Biochemist: The target is UPF0201 protein NCS_11907 from Nitrososphaerota. Its site sets a basic, polar stretch beside a hydrophobic patch and some acidic side chains, so a binder must cover greasy surface without stranding charges. Our binder is an 84-residue minibinder.

The target sequence is: MDELKIPNVVCKIEVYAAVNPSEDPDKVRLAVSHVILETDYQYKEGSIKATSNQLNSLVKIQETIKKHRTNKIYRRQMRFNTKGDTTWFYLNKQAAFVDVIAACEEAEESAMGPIKVILHSKDLDKVVDWLAPEMTE

The starting binder is: SSEEESKEEKELEEYFRIIEKEYRSTLKRLRKLIKEIEEGEEDGEDARQELQMIIINLEMVIKMFELMKEESQEIYIRRLRRSQ

Structure prediction before any mutation:
Amino acid sequence: MDELKIPNVVCKIEVYAAVNPSEDPDKVRLAVSHVILETDYQYKEGSIKATSNQLNSLVKIQETIKKHRTNKIYRRQMRFNTKGDTTWFYLNKQAAFVDVIAACEEAEESAMGPIKVILHSKDLDKVVDWLAPEMTE
Amino acid sequence: SSEEESKEEKELEEYFRIIEKEYRSTLKRLRKLIKEIEEGEEDGEDARQELQMIIINLEMVIKMFELMKEESQEIYIRRLRRSQ
Repeated sequence: MDELKIPNVVCKIEVYAAVNPSEDPDKVRLAVSHVILETDYQYKEGSIKATSNQLNSLVKIQETIKKHRTNKIYRRQMRFNTKGDTTWFYLNKQAAFVDVIAACEEAEESAMGPIKVILHSKDLDKVVDWLAPEMTE
Repeated sequence: SSEEESKEEKELEEYFRIIEKEYRSTLKRLRKLIKEIEEGEEDGEDARQELQMIIINLEMVIKMFELMKEESQEIYIRRLRRSQ
């Protein structure tokens, strides 16, 4: 079964994580590095920004969704947040710091803010279907 | 120094605050799930996936506690060395 086969689609990935005054920027960058792979990091205006143009950067998230069968949790966020060719979802920043990939529903749940993962693609449906498939077969 | 000890105490307090917040948030999610099941608003697969997310959140809480324990041990060792 070719579950890990990455679709041949163009997708821009942007990840943001706030670095609050009480937080260590290196720890926030580490948290982001645990959930998104092979990206370029920038620290600007109190936030860590990570970018990639390769879906391979999302493989750890995709594998976690498959392992735990939490596809509906992520699909609901992405479908709700879709505007044109763009969608996004939140991950828990504290979970990411300890190398746990956990969906986070809203910023109001976190005083320190979540990790925001933004996906832009003209083939967004294919990206969503690969990342969080609707069917397990 | 007293300044270093104050920073060490603030770091441990931050771990406690995060752990407590995430634990309480996880309990809130669990209580919400139970209410939705009782009201017939969740089907079985939706409930299973939400419960899986609760388990994942608890795993994170345990890992944060493990890190706090390790940090506490490092602070204890540093203070012993200063007292020599």

Structural biologist: Every structure and outcome here is computed rather than measured. The binder's second helix supplies most contacts, running from the target's Arg69 and Lys72 to its Phe97, Val98 and Val100. Each step mutates the template, meaning the best binder so far.

Biochemist: A colleague thinks R48A+E59Q binds more poorly than the template. Do the predictions agree?

Structural biologist: Yes, by a wide margin. In the second helix, Arg48 hydrogen-bonds to the backbone of the target's Arg69, despite their like charges, while alanine makes no lasting contact. Gln59 gives up Glu59's packing against the target's Val100. Either loss could matter.

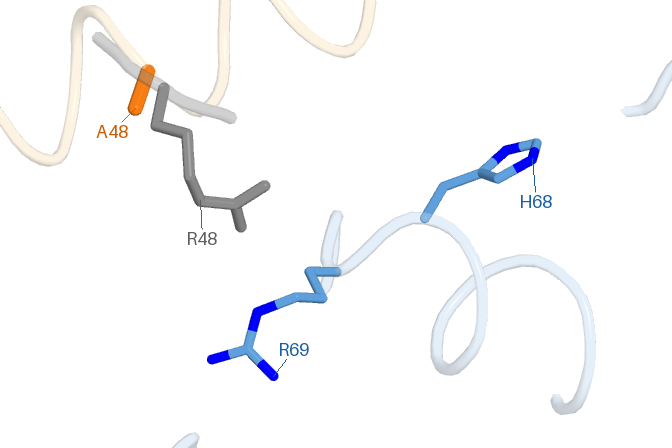
R48A beside the target's His68 and Arg69, with the old side chain gray, the new one orange and target residues blue. In every panel, a dashed line is a polar contact in that particular model; only those that persist from model to model count as bonds in the text.

Biochemist: Does K21R+E45Q raise, lower or preserve binding?

Structural biologist: It lowers predicted binding. Arg21, in the first helix, rests on the target's Ala111 as lysine does, but Gln45 loses Glu45's contact with the target's Lys72. The binder's Gln49 also trades two backbone hydrogen bonds for one, so the cause is unclear.

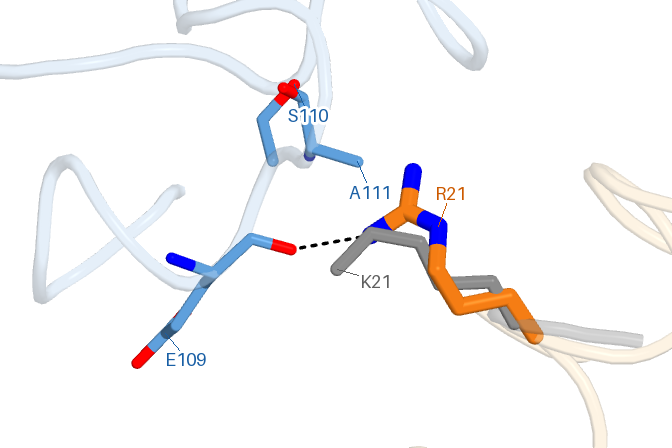
K21R with the target's Glu109, Ser110 and Ala111.

Biochemist: True or false: Q49Y+M64K boosts affinity.

Structural biologist: False; predicted affinity falls sharply. Gln49 hydrogen-bonds to the target backbone at Arg69, Asn71 and Lys72, whereas the bulkier tyrosine only packs against Lys72 and Ile73. Lys64 gains hydrogen bonds to the target's Gln94 but brings a charge beside its hydrophobic Val98, which may be costly.

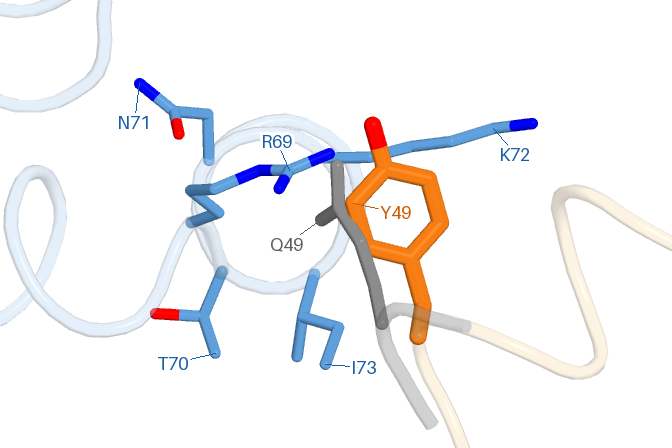
Q49Y with target residues Arg69 through Ile73.

Biochemist: Is my colleague right that I18V+M64L weakens binding?

Structural biologist: No, it is predicted to bind more strongly, and it becomes the template. Val18, in the first helix, keeps isoleucine's contact with the target's Gln94 and adds Met112. Leu64 covers the target's Val98, as methionine does. Both may fit more snugly, though neither can be credited alone.

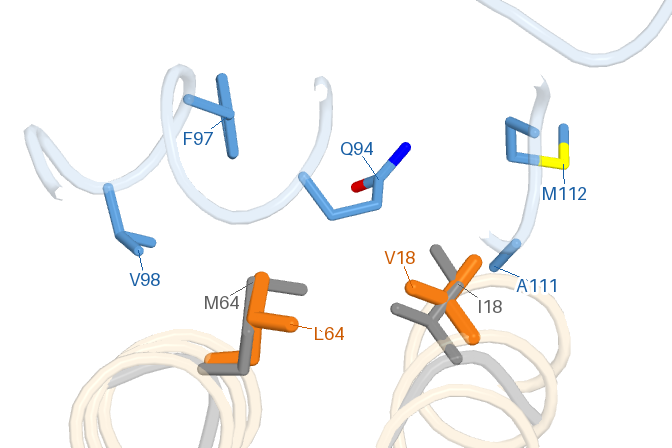
I18V and M64L with the target's Gln94, Phe97, Val98, Ala111 and Met112.

Biochemist: Which way does R48L+Q49M move binding?

Structural biologist: Far down, in the prediction. Leu48 has no stable partner, and Met49 merely lies against the target's Lys72 and Ile73. Neither side chain can replace the lost hydrogen bonds, which suggests that greasy replacements suit this polar stretch poorly.

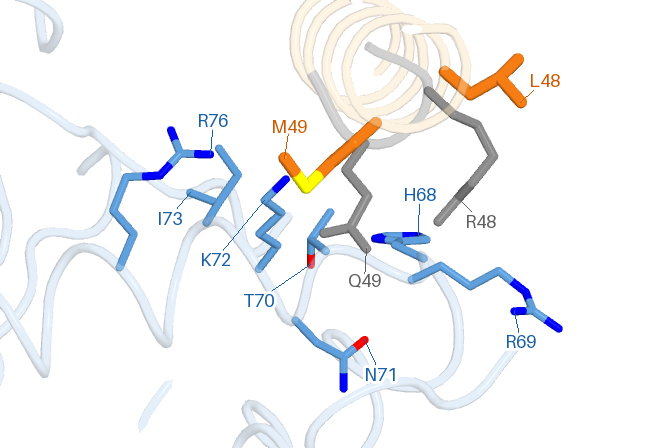
Q49M and R48L with the target's His68 through Ile73 and Arg76.

Biochemist: True or false: E14N+K63F+L67M improves affinity.

Structural biologist: False; computed affinity drops. Asn14 loses Glu14's hydrogen bond to the target's Ser22. Phe63 touches the same target valines as lysine, Val98 and Val100, while Met67 keeps Val98 but loses leucine's contact with Phe97. The aromatic ring thus finds no new partner to offset those losses.

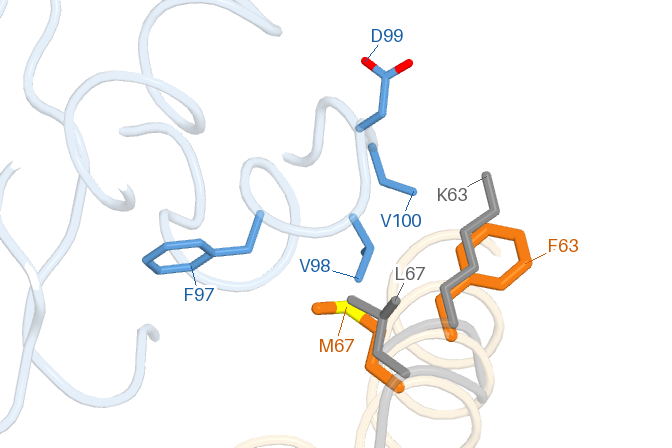
K63F and L67M with target residues Phe97 through Val100.

Biochemist: My colleague expects E14L+I56L+N57L to bind more poorly. Your opinion?

Structural biologist: It is predicted to bind more tightly, so all three mutations join the template. Midway along the second helix, Asn57 only grazes the target's Ala102, whereas Leu57 packs against both Ala102 and Asn92. Leu56 keeps the target's His68 and exchanges Ala102 for Val100. Fuller nonpolar coverage plausibly outweighs the hydrogen bond to the target's Ser22 that Leu14 gives up.

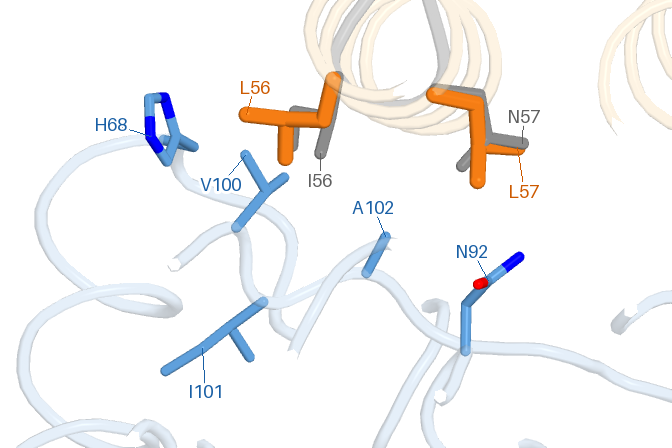
I56L and N57L with the target's His68, Asn92, Val100, Ile101 and Ala102.

Biochemist: Does E11Q+Q52E raise, lower or preserve binding?

Structural biologist: It preserves predicted binding, so the template stays. Glu52 retains glutamine's hydrogen bond to the target's His68, though it loses the packing there and on Thr70. Position 11 contributes little in this template, with Gln11 just brushing the target's Lys27.

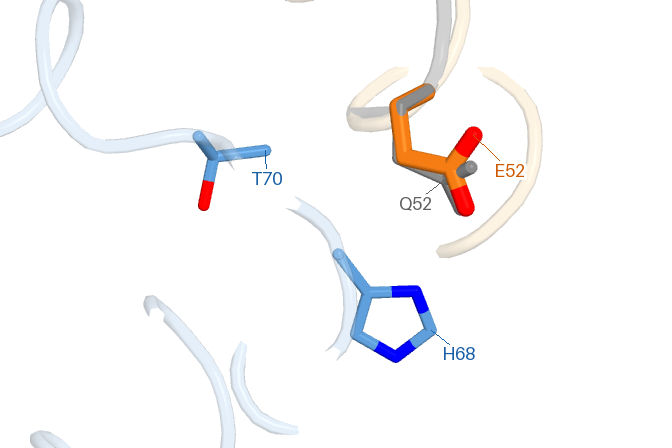
Q52E with the target's His68 and Thr70.

Biochemist: True or false: E45R+L57V strengthens binding.

Structural biologist: False; modelled binding weakens. Glu45 hardly meets the target, whereas Arg45 forms a salt bridge with its Glu105 but also approaches its positive Arg76. The shorter Val57 loses the target's Asn92 and scarcely reaches Ala102. Repulsion and lost packing could each outweigh the new bridge.

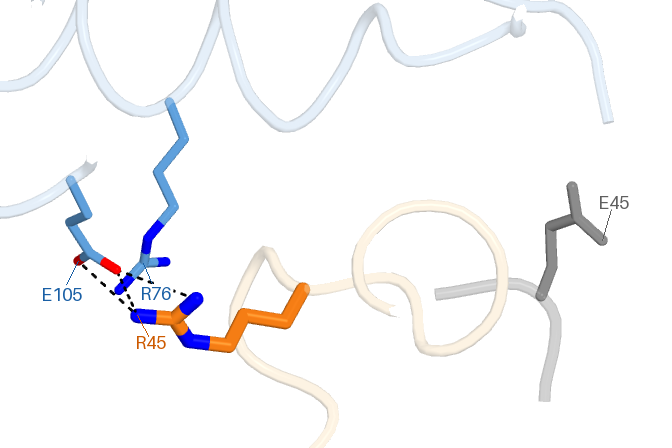
E45R with the target's Arg76 and Glu105, the old binder laid onto the new pose.

Biochemist: Is K32F+E45A+L64Q a poorer binder, as my colleague suspects?

Structural biologist: Yes, according to the prediction. Phe32, in the first helix, forfeits lysine's salt bridge to the target's Glu105, and Ala45 offers almost nothing. Gln64 stays on the target's Val98 and adds hydrogen bonds to Gln94. The binder's Asp46 also loses its bridge to the target's Arg76, so missing charge pairs may be responsible.

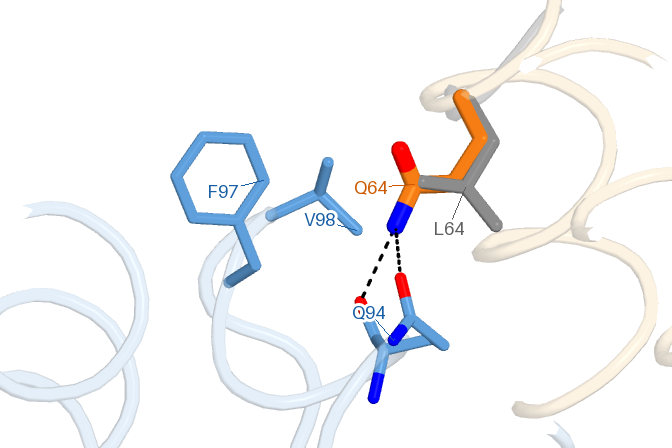
L64Q with the target's Gln94, Phe97 and Val98.

Biochemist: What does E22D+Q49G+L57M do to binding?

Structural biologist: It lowers the expected affinity. In the first helix, Glu22 hydrogen-bonds to the target's Asn92 and Ala111 backbone, while the shorter aspartate bonds only to Gln94. Gly49 removes glutamine's whole network and may loosen the helix, and Met57 only skims the target's Ala102. Contacts thin out at all three positions.

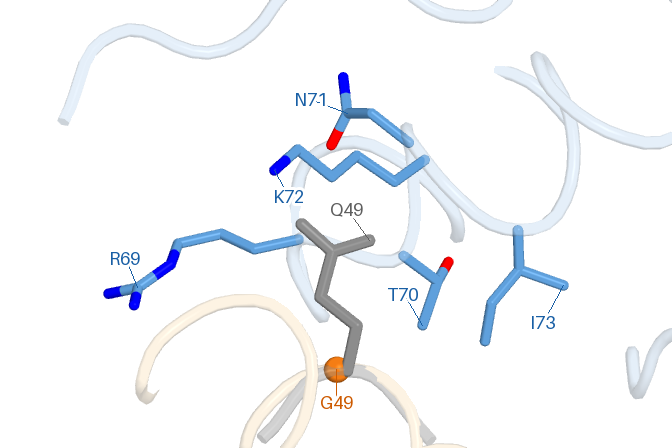
Q49G with target residues Arg69 through Ile73.

Biochemist: True or false: S6E+D43E+Q52E increases affinity.

Structural biologist: False; predicted affinity stays level. Position 6 makes no lasting contact either way, and position 43, in the loop, loses only a glancing touch on the target's Lys72. Glu52 keeps both the hydrogen bond to the target's His68 and the packing, so amide and acid both seem acceptable there.

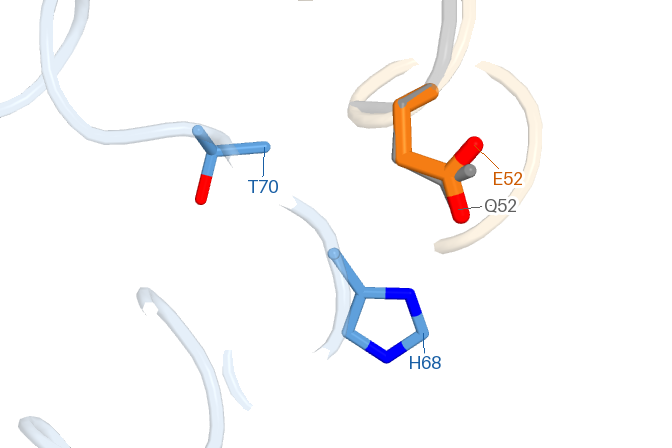
Q52E beside the target's His68 and Thr70.

Biochemist: My colleague thinks D43W+Q49Y+L67I weakens binding. Is that so?

Structural biologist: Yes, the predicted loss is large. The variant's placement on the target is too uncertain to read new contacts. It replaces Gln49, with its hydrogen bonds, and Leu67, which covers the target's Phe97 and Val98. Tyr49 features in an earlier steep drop too, making it a suspect.

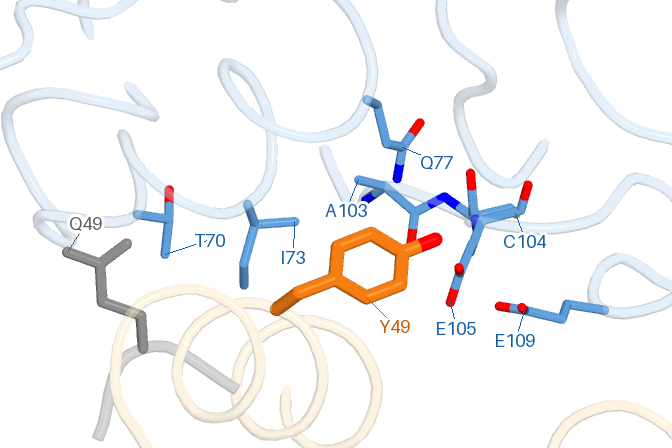
Q49Y with the target's Thr70, Ile73, Gln77, Ala103, Cys104, Glu105 and Glu109, the variant laid onto the earlier design's pose.

Biochemist: Does L14Y+E45L raise, lower or preserve binding?

Structural biologist: It preserves it, as modelled. Leu14 only brushes the target's Ser22, while tyrosine packs against Ser22, Glu23 and Met112 and hydrogen-bonds to Glu23. Leu45 has no lasting partner. The contacts don't explain why the added interactions bring no gain.

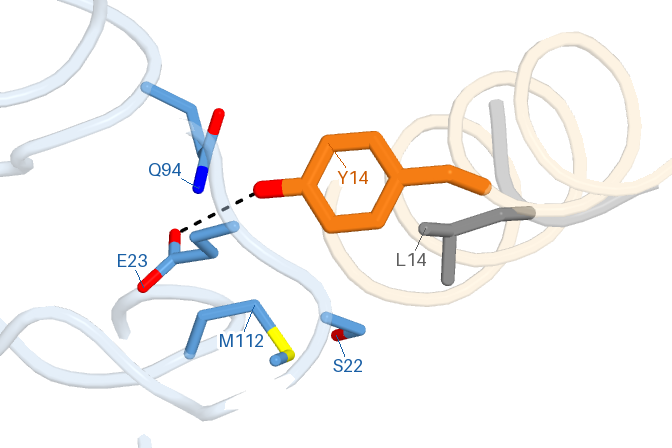
L14Y with the target's Ser22, Glu23, Gln94 and Met112.

Biochemist: True or false: E8L+D43E boosts affinity.

Structural biologist: False; computed affinity is about unchanged. Neither glutamate nor leucine at position 8 engages the target, and Glu43 again loses only aspartate's faint contact with the target's Lys72. Both positions appear peripheral.

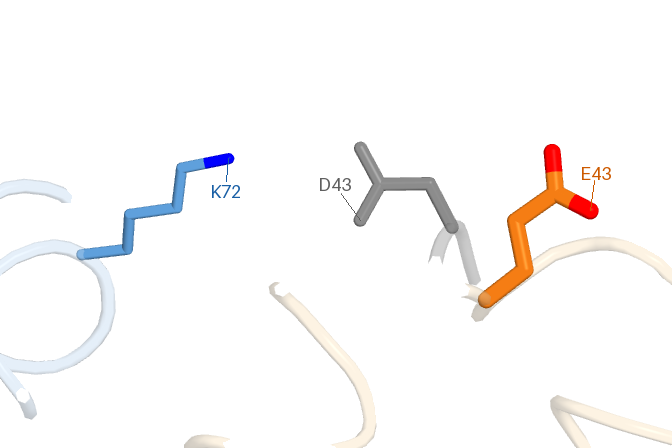
D43E with the target's Lys72.

Biochemist: Would my colleague be right to call M53R+L56E+L57I weaker?

Structural biologist: Yes, it is predicted to be weaker. Met53 nestles among the target's Thr70, Ile73, Tyr74, Ala102 and Ala103. Arginine gains a salt bridge to its Glu109 but loses Thr70, Tyr74 and Ala102. Glu56 hydrogen-bonds to the target's His68 but leaves Val100, and Ile57 leaves Ala102. Two charges probably fit this largely nonpolar center badly.

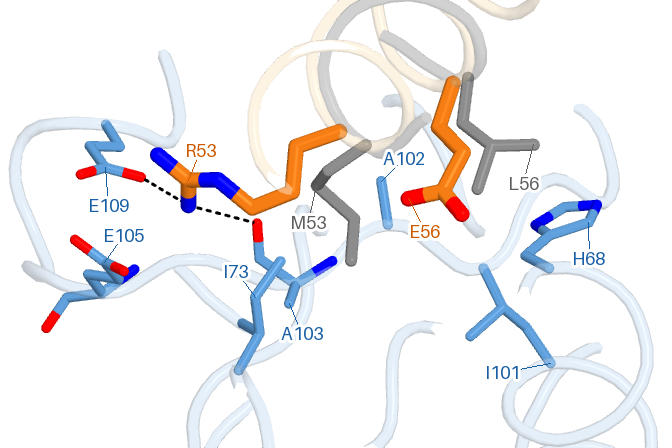
M53R and L56E with the target's His68, Ile73, Ile101, Ala102, Ala103, Glu105 and Glu109.

Biochemist: How does binding respond to L14R+K21N+Q49T?

Structural biologist: It holds about steady in the prediction. Thr49 keeps packing against the target's Thr70 and Ile73 but makes none of glutamine's hydrogen bonds. Arg14 gains a bond to the target's Ser22 backbone, and Asn21 largely withdraws from Ala111. Gln49's network is therefore not indispensable, though Arg14 may be compensating.

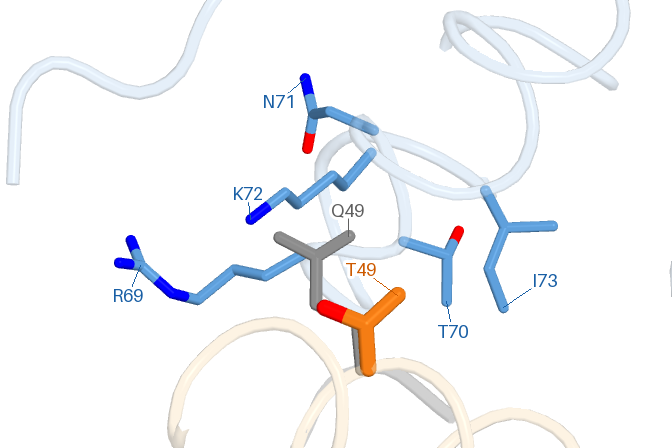
Q49T with target residues Arg69 through Ile73.

Biochemist: True or false: Q49E+L64V tightens binding.

Structural biologist: False; predicted affinity goes down. Glu49 packs much like glutamine and bonds to the target backbone at Lys72 and Ile73, but loses the bonds to Arg69 and Asn71. The smaller Val64 still touches the target's Val98, perhaps covering it less well. Their effects can't be separated.

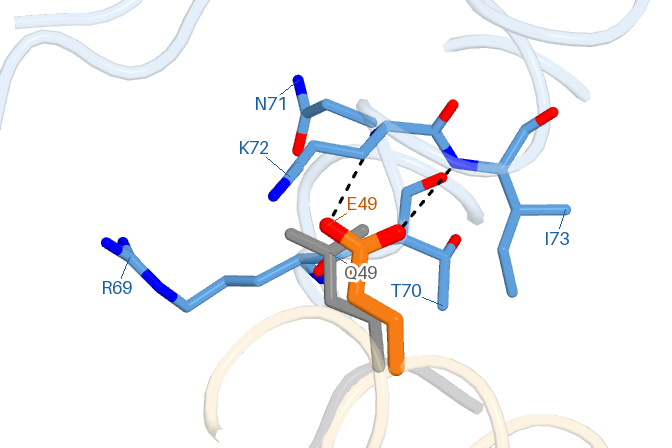
Q49E with target residues Arg69 through Ile73.

Biochemist: My colleague thinks S25L+L57M+L64Q binds more poorly. Do you?

Structural biologist: No, predicted binding is comparable. In the first helix, Leu25 trades serine's hydrogen bond to the target's Glu109 backbone for packing on Glu109, Ser110 and Ala111. Met57 keeps the target's Asn92 and Ala102 this time, and Gln64 again touches Val98 while bonding to Gln94. Both seem tolerable in this combination.

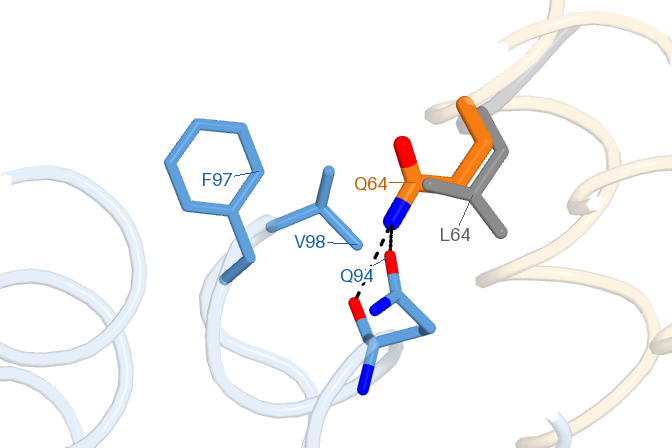
L64Q beside the target's Gln94, Phe97 and Val98.

Biochemist: Which design comes out best overall?

Structural biologist: The one carrying E14L+I18V+I56L+N57L+M64L. It is predicted to bind better than the starting binder, with a confidently modelled interface.

Its sequence is: SSEEESKEEKELELYFRVIEKEYRSTLKRLRKLIKEIEEGEEDGEDARQELQMIILLLEMVIKLFELMKEESQEIYIRRLRRSQ

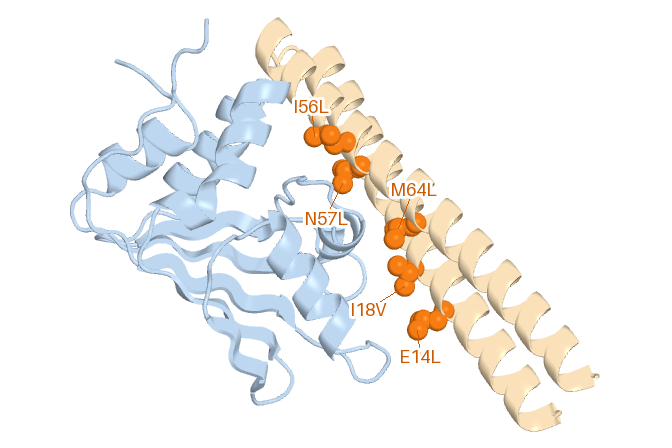
The whole final complex, with the target pale blue, the binder pale orange and side chains that differ from the start as orange spheres.

Biochemist: So what does this target want from a binder?

Structural biologist: The predictions favor a nonpolar stripe along the binder's second helix: Met53, Leu56, Leu57, Met60, Leu64 and Leu67, covering the target from Ile73 and Ala102 to Val98 and Phe97. The first helix adds Val18 against the target's Gln94 and Met112.

Around that stripe they favor polar partners. The binder's Arg48 and Gln49 bond to the target backbone around Arg69, and glutamine or glutamate at 52 bonds to its His68. Binder residues Glu22, Arg29, Lys32 and Asp46 meet the target's Asn92, Glu109, Glu105 and Arg76, respectively.

Mutations come in groups, so the warnings are inferences. The predictions disfavor losing Arg48, placing tyrosine, methionine, glycine or glutamate at 49, putting charges at 53, 56 or 64, and using valine or isoleucine at 57. Threonine at 49 is tolerated in one combination, and positions 6, 8, 11 and 14 appear forgiving.